Fitting a helical minibinder to a GIY-YIG domain-containing protein

This site on a GIY-YIG domain-containing protein poses a mixed chemical problem. Aromatic rings, charged side chains and exposed backbone lie close together across helices and loops, and a binder must repay the cost of stripping water from any polar group it covers. The binder here is an 81-residue miniprotein that presents two helices to this surface. All structures and effects on binding described here come from a prediction model, not from laboratory measurement.

Target sequence: MRFSKWTHWSQRNNIDGIHFPGIYAIALADRSIEGQTFELIEAIAYFGMTNAIGGLRSRLYAFNQTIIGKKGHGGAKRFITKHTDSKWLAERLFVSVYPVACSPNSGRPSDLRKMGKVAQLEYEYFARYVEAFGRLPEFNDQKRSPKSRV

Starting binder sequence: LNLEGLGPKEKMEAILEYILDELEEKARKVQLAIHEFKEMLADPSTAGGMSRETIEAKIAGLEKERAELDAVMDIIMKALE

Predicted complex (target, then binder):
Amino acid sequence: MRFSKWTHWSQRNNIDGIHFPGIYAIALADRSIEGQTFELIEAIAYFGMTNAIGGLRSRLYAFNQTIIGKKGHGGAKRFITKHTDSKWLAERLFVSVYPVACSPNSGRPSDLRKMGKVAQLEYEYFARYVEAFGRLPEFNDQKRSPKSRV
Amino acid sequence: LNLEGLGPKEKMEAILEYILDELEEKARKVQLAIHEFKEMLADPSTAGGMSRETIEAKIAGLEKERAELDAVMDIIMKALE
């Protein structure tokens, strides 16, 4: 498994492996990066992960619910707190996912190890981003982008 | 599923989100089966004697099932927007 090609936010459900646990990268870009091979780019504003039953698809759904003004996702709250126009934001969001094919509710040792890989991948990509750009992605840095109080 | 203390709109949303969670679990199991069959195509020694044609037919049936589940989930997600 590897990061998928950059996909515009409107097509977030049409990504291979979207039902699996895994990590995801959200980029905020003024020009389309749709279809480009994943690279560590400064425009990446957030890395997230999920080991929940609903997988990456459910996590991105929750992210979108927060962007459109409904409750959901803490990382997404940072986005809408800074960029209050949800249409403007949705037009400029791109997503790439790194799925990990496993069954998060099975309890089997092999699935538990894969869920551990999901957590490790998130921190690995934080580290790679810091190596490349000298900081965490903007919305992973609580000091720079505090969550909404509401 | 606990609906206690919720108004009608919140009850509907809670029910739809519960159904989404159930459908996501099914879709993940189907996608995992597809993934396992695709690994057999990439490494025939793991195929347990199944022909490429048999494996491809199983994947095609599972892809159809996943697409049907995705279509239902998309309808529910639109209703929750």

Each variant is made from the working design, the best so far, and compared with it.

The first mutation is E24F, in binder helix 1, where the glutamate hydrogen-bonds to target H19 and lies against G54 and R57. It is expected to help greatly, and it enters the working design. The phenylalanine gives up the hydrogen bond but covers target G54, R57, S58 and Y61, while binder D70 gains a salt bridge to target R57. A broad nonpolar ring probably covers this stretch of target helix better than a carboxylate can.

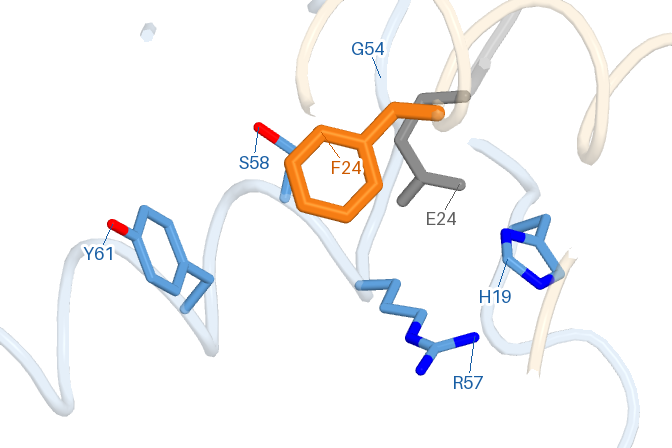
E24F, with the old side chain in gray, the new one in orange, and target H19, G54, R57, S58 and Y61 in blue. Throughout, dashed lines are the polar contacts of just the one model drawn; the text counts only contacts that most of the models share.

A27Y replaces a helix 1 alanine whose methyl group touches target H19. This is expected to hurt badly, so alanine stays. The model cannot place the variant reliably, leaving no new contacts to interpret, though a tyrosine may simply be too large for the space.

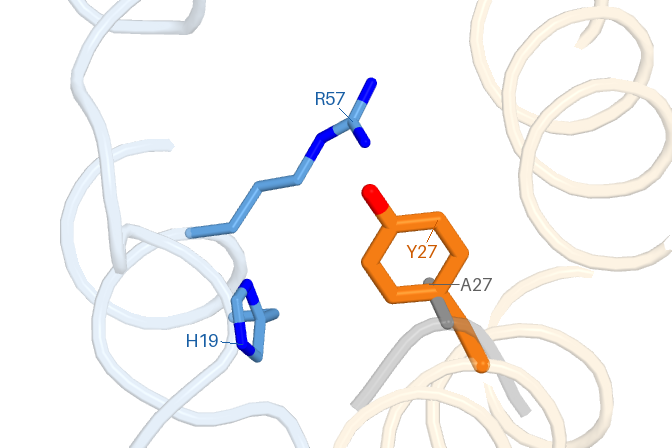
A27Y beside target H19 and R57.

One turn along, Q31S shortens a glutamine that rests on target G17, H19 and F20 and hydrogen-bonds to the H19 backbone. The change is expected to help and is carried forward. Serine still touches H19 and F20 and makes its own hydrogen bond to H19. A short side chain may let the helix settle more comfortably against this target loop.

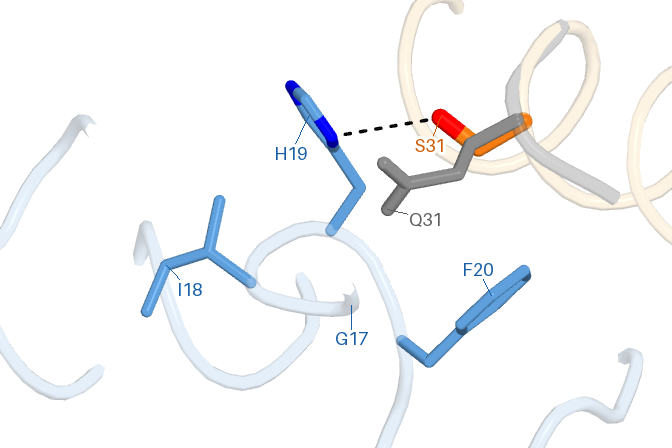
Q31S with target G17, I18, H19 and F20.

R28Y changes a helix 1 arginine that contacts target H19 and P104 and hydrogen-bonds to the backbone of I53. The mutation is expected to hurt severely and is dropped. Tyrosine lies against target F20, I53 and C102 through P104, with hydrogen bonds to C102 and S103. However, the I53 backbone bond disappears, as does the bond from binder E25 to target N105. The new contacts apparently do not make up for those displaced.

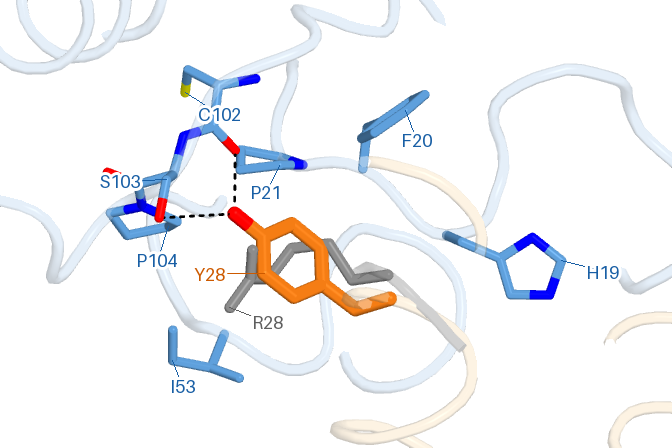
R28Y among target H19, F20, I53, C102, S103 and P104.

In helix 1, E25 touches target I53 and hydrogen-bonds to N105. Replacing it through E25L is expected to hurt, and glutamate is retained. Leucine only grazes I53 and its side chain cannot hydrogen-bond, so it probably surrenders a polar contact for very little burial.

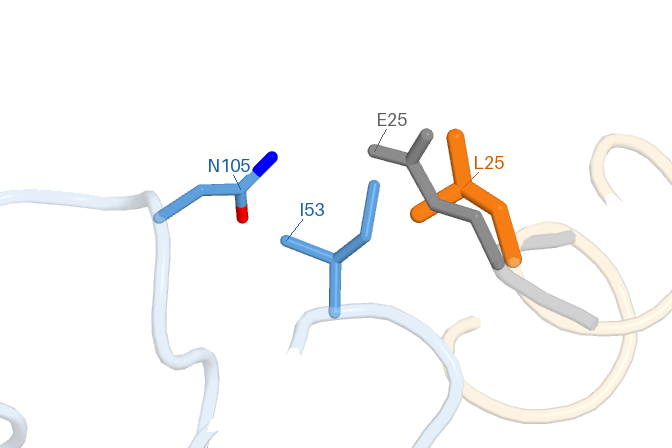
E25L near target I53 and N105.

On helix 2, M73Q replaces a methionine that leans on target R57. This is expected to help, and Q73 joins the working design. Glutamine hydrogen-bonds to R57. Its reach resembles that of methionine, but its amide oxygen is a much better acceptor for arginine, which likely explains the gain.

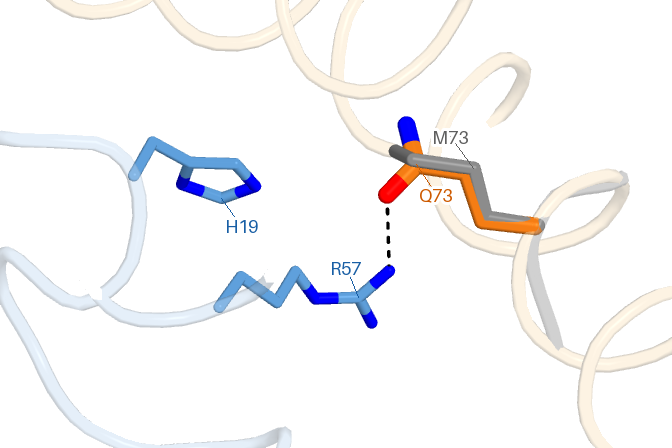
M73Q with target H19 and R57.

Nearby, D70Q neutralizes a helix 2 aspartate that hydrogen-bonds to target H19 and forms a salt bridge with R57. It is expected to hurt a great deal and is not kept. Glutamine still bonds to H19 and touches R57, but the salt bridge is gone, and binder S31 loses contact with target H19. The negative charge appears to matter here.

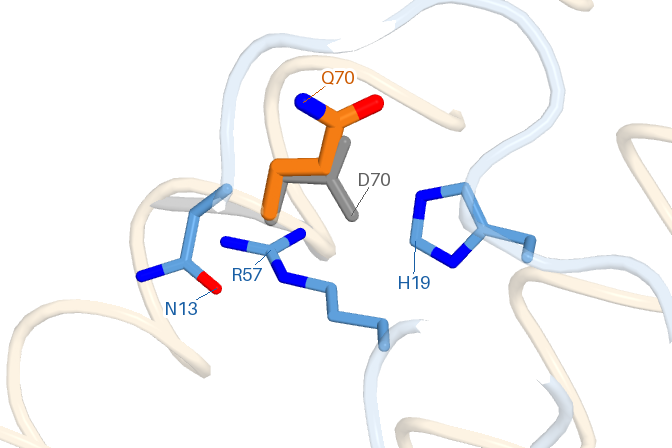
D70Q with target N13, H19 and R57.

A27L puts a branched hydrocarbon in place of the alanine facing target H19. The expected harm is large, and the working design is unchanged. Leucine also touches H19, and binder R28 gains hydrogen bonds to target S103 and N105. These contacts do not explain the result, though crowding would fit both this variant and A27Y.

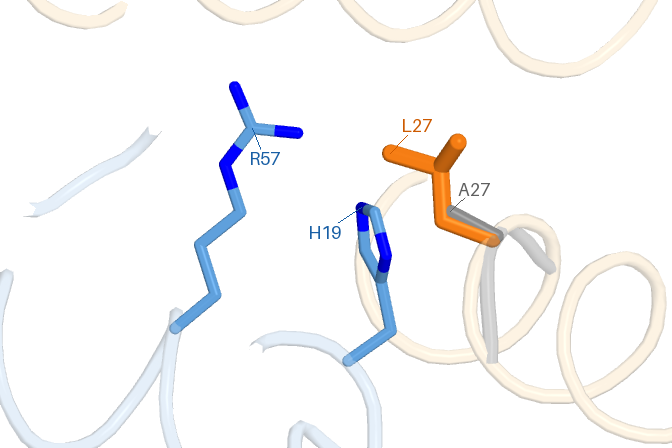
A27L beside target H19 and R57.

At the binder's C-terminal end, E81Y replaces a glutamate that pairs with target R12 and touches I68. This mutation is expected to hurt greatly and is set aside. Tyrosine lies instead against target Y61 and K71, while binder E17 and L20 lose their contacts with Y61 and binder F24 leaves target R57. The ring may compete with helix 1 for Y61 and shift the whole binder.

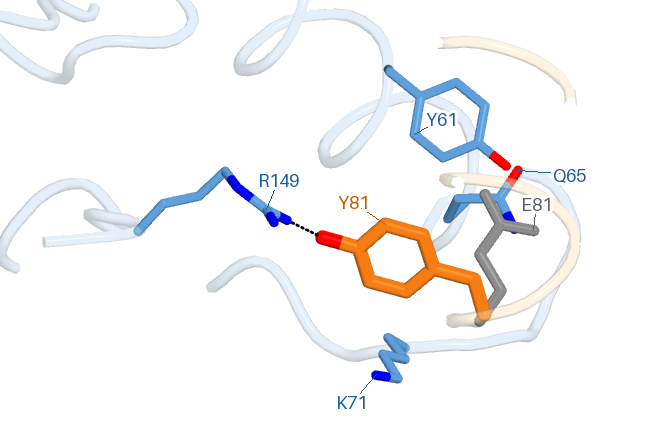
E81Y, with the old binder laid onto the new pose, near target Y61, Q65, K71 and R149.

S31Y enlarges the helix 1 serine that touches target H19 and F20 and hydrogen-bonds to H19. Serine stays, because the change is expected to hurt substantially. Tyrosine touches the same residues without the hydrogen bond, and binder R66 loses contact with target H19. Together with Q31S, this suggests that the position has little room.

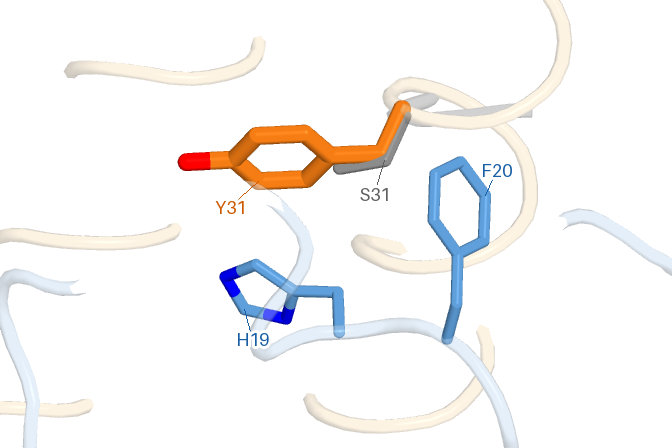
S31Y against target H19 and F20.

M77R alters a helix 2 methionine resting on target N13 and Y61. It is expected to hurt badly and is discarded. Arginine keeps those contacts but brings its positive charge close to target R12, and binder D74 loses its salt bridge to target R57. Repulsion in an already positive patch is the likely cause.

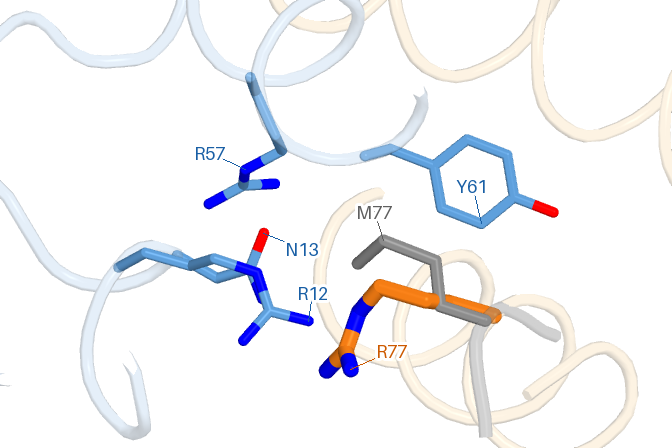
M77R among target R12, N13, R57 and Y61.

A27N swaps the alanine against target H19 for a small amide. This is expected to hurt severely, and alanine remains. Asparagine touches H19 and even hydrogen-bonds to it. Since aromatic, aliphatic and polar replacements all fare poorly, size seems a better explanation than any particular chemistry.

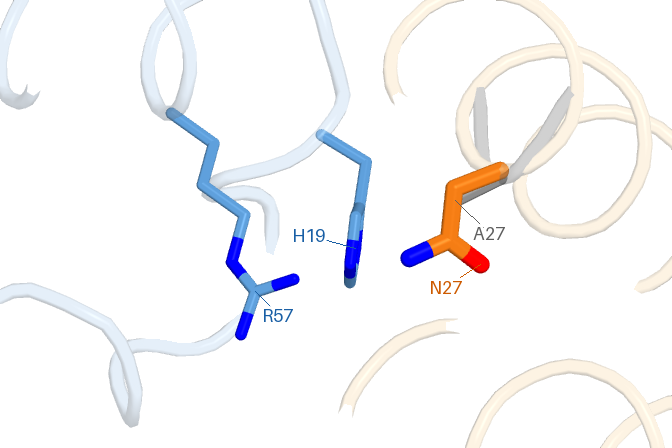
A27N beside target H19 and R57.

L20M exchanges the helix 1 leucine on target Y61 for another hydrophobic residue. The swap is expected to hurt greatly, so leucine is kept. Methionine also lies on Y61, and the contacts offer no explanation. Possibly the branched, less flexible leucine fits the ring better.

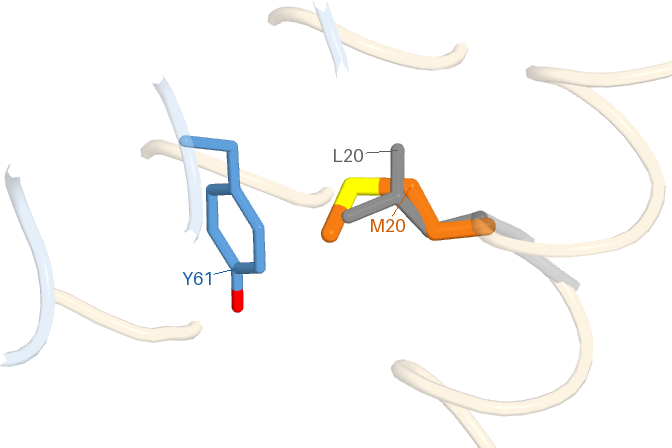
L20M against target Y61.

R28N shortens the arginine that spans target H19, P104 and the I53 backbone. It is expected to hurt and is not adopted. Asparagine bonds to the backbone of target H19 and C102 and touches I53, while binder F24 loses contact with target Y61. Both replacements at position 28 forfeit the I53 backbone bond, which suggests that arginine's long reach is useful.

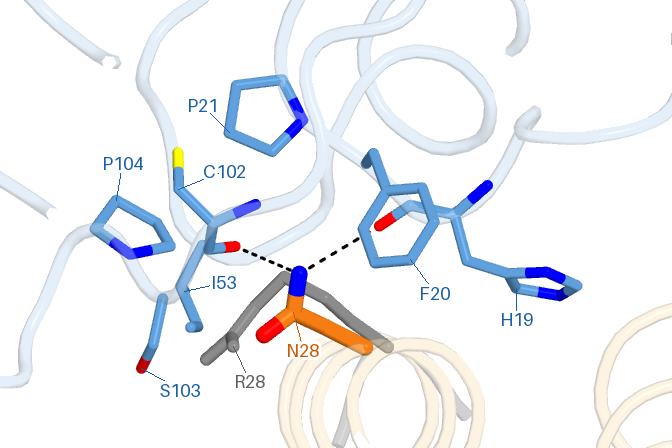
R28N among target H19, F20, I53, C102 and P104.

E81R reverses the charge of the terminal glutamate that pairs with target R12 and touches I68. It is expected to make essentially no difference, and glutamate stays. Arginine merely brushes target I68 and K70. The salt bridge from this position thus seems dispensable, and the harm from E81Y more likely comes from the added ring.

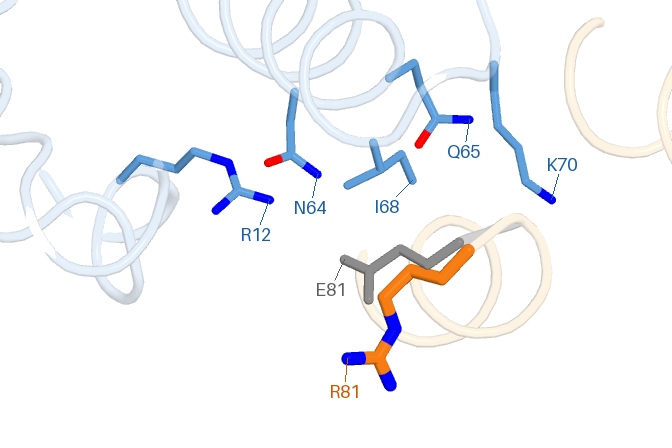
E81R near target R12, N64, Q65, I68 and K70.

D70Y places a ring where the helix 2 aspartate links target H19 and R57. The mutation is expected to hurt heavily and is dropped. No trustworthy arrangement of the complex emerges. Loss of charge would fit both this result and D70Q, and bulk may add to the problem.

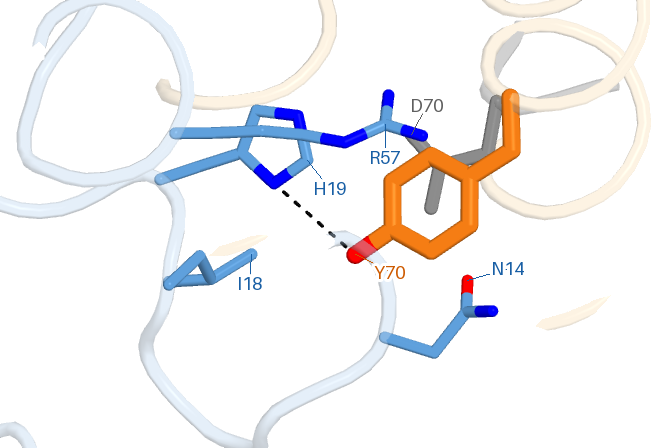
D70Y with target N14, I18, H19 and R57.

M77E puts a carboxylate in place of the methionine on target N13 and Y61. This is expected to help, and the variant becomes the working design. Glutamate forms salt bridges with target R12 and R57, hydrogen-bonds to N13 and still touches Y61. The contrast with M77R points to charge complementarity. Binder S31 loses its hydrogen bond to target H19 here, so serine's value may lie mostly in its size.

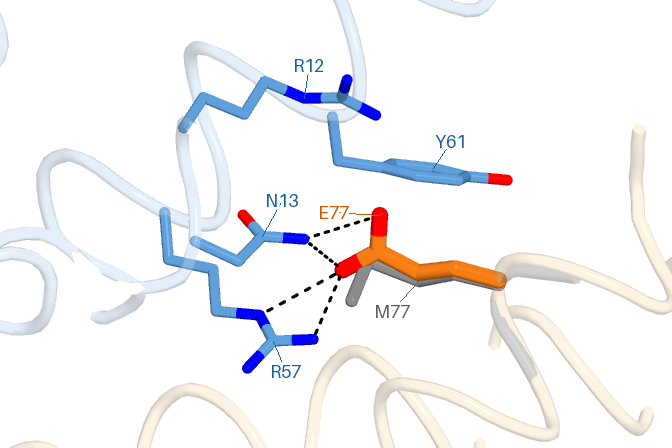
M77E among target R12, N13, R57 and Y61.

F24E restores the starting glutamate where phenylalanine covers target G54, R57, S58 and Y61. The reversal is expected to hurt, so phenylalanine stays. Glutamate bonds to target H19 and pairs with R57 but leaves S58 and Y61, and binder D70 loses its own salt bridge to R57. As with E24F, the ring seems to provide better coverage without competing for that arginine.

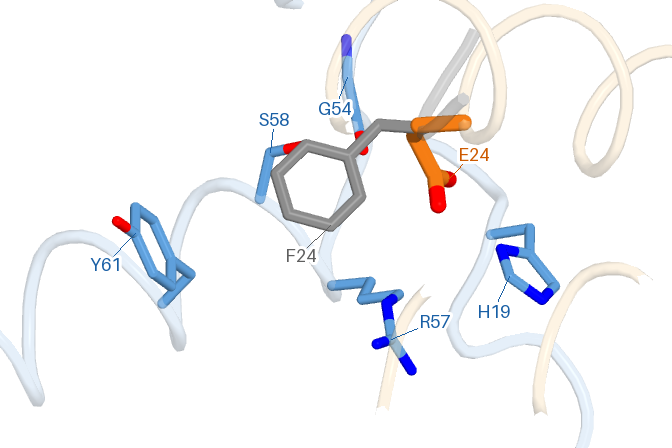
F24E with target H19, G54, R57, S58 and Y61.

The best design overall carries E24F, Q31S, M73Q and M77E. Together they are expected to help greatly relative to the start, and the interface is predicted with confidence.

Final binder sequence: LNLEGLGPKEKMEAILEYILDELFEKARKVSLAIHEFKEMLADPSTAGGMSRETIEAKIAGLEKERAELDAVQDIIEKALE

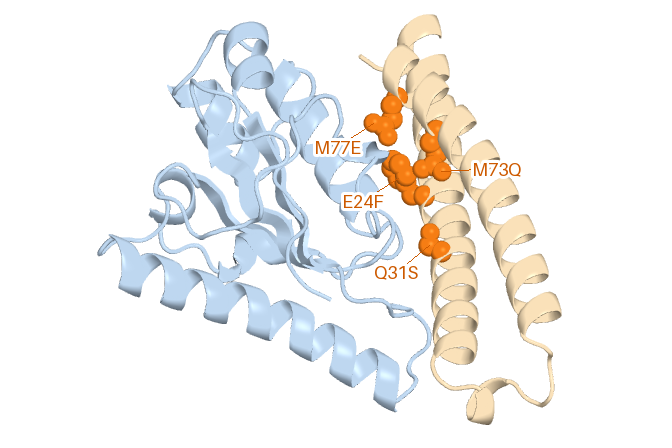
The whole final complex, with the target in pale blue, the binder in pale orange, and side chains that differ from the start as orange spheres.

The predictions favor a binder that divides the work between its helices. On helix 1, they favor nonpolar coverage around target Y61, from leucine at position 20 and phenylalanine at 24. Facing target H19 and F20, they prefer small residues, alanine at 27 and serine at 31. Arginine at 28 reaches the target I53 backbone, and glutamate at 25 bonds to target N105. On helix 2, they favor acids and hydrogen-bond acceptors facing target R12 and R57: aspartate at 70, glutamine at 73 and glutamate at 77. Binder L32, H35 and D74 also sit in the modelled interface, though no variant tests them.

The predictions argue against bulk at binder positions 27 and 31, loss of the charge at 70, a positive charge at 77 and tyrosine at 81. Across this site, they favor matching size and charge over simply adding hydrogen bonds.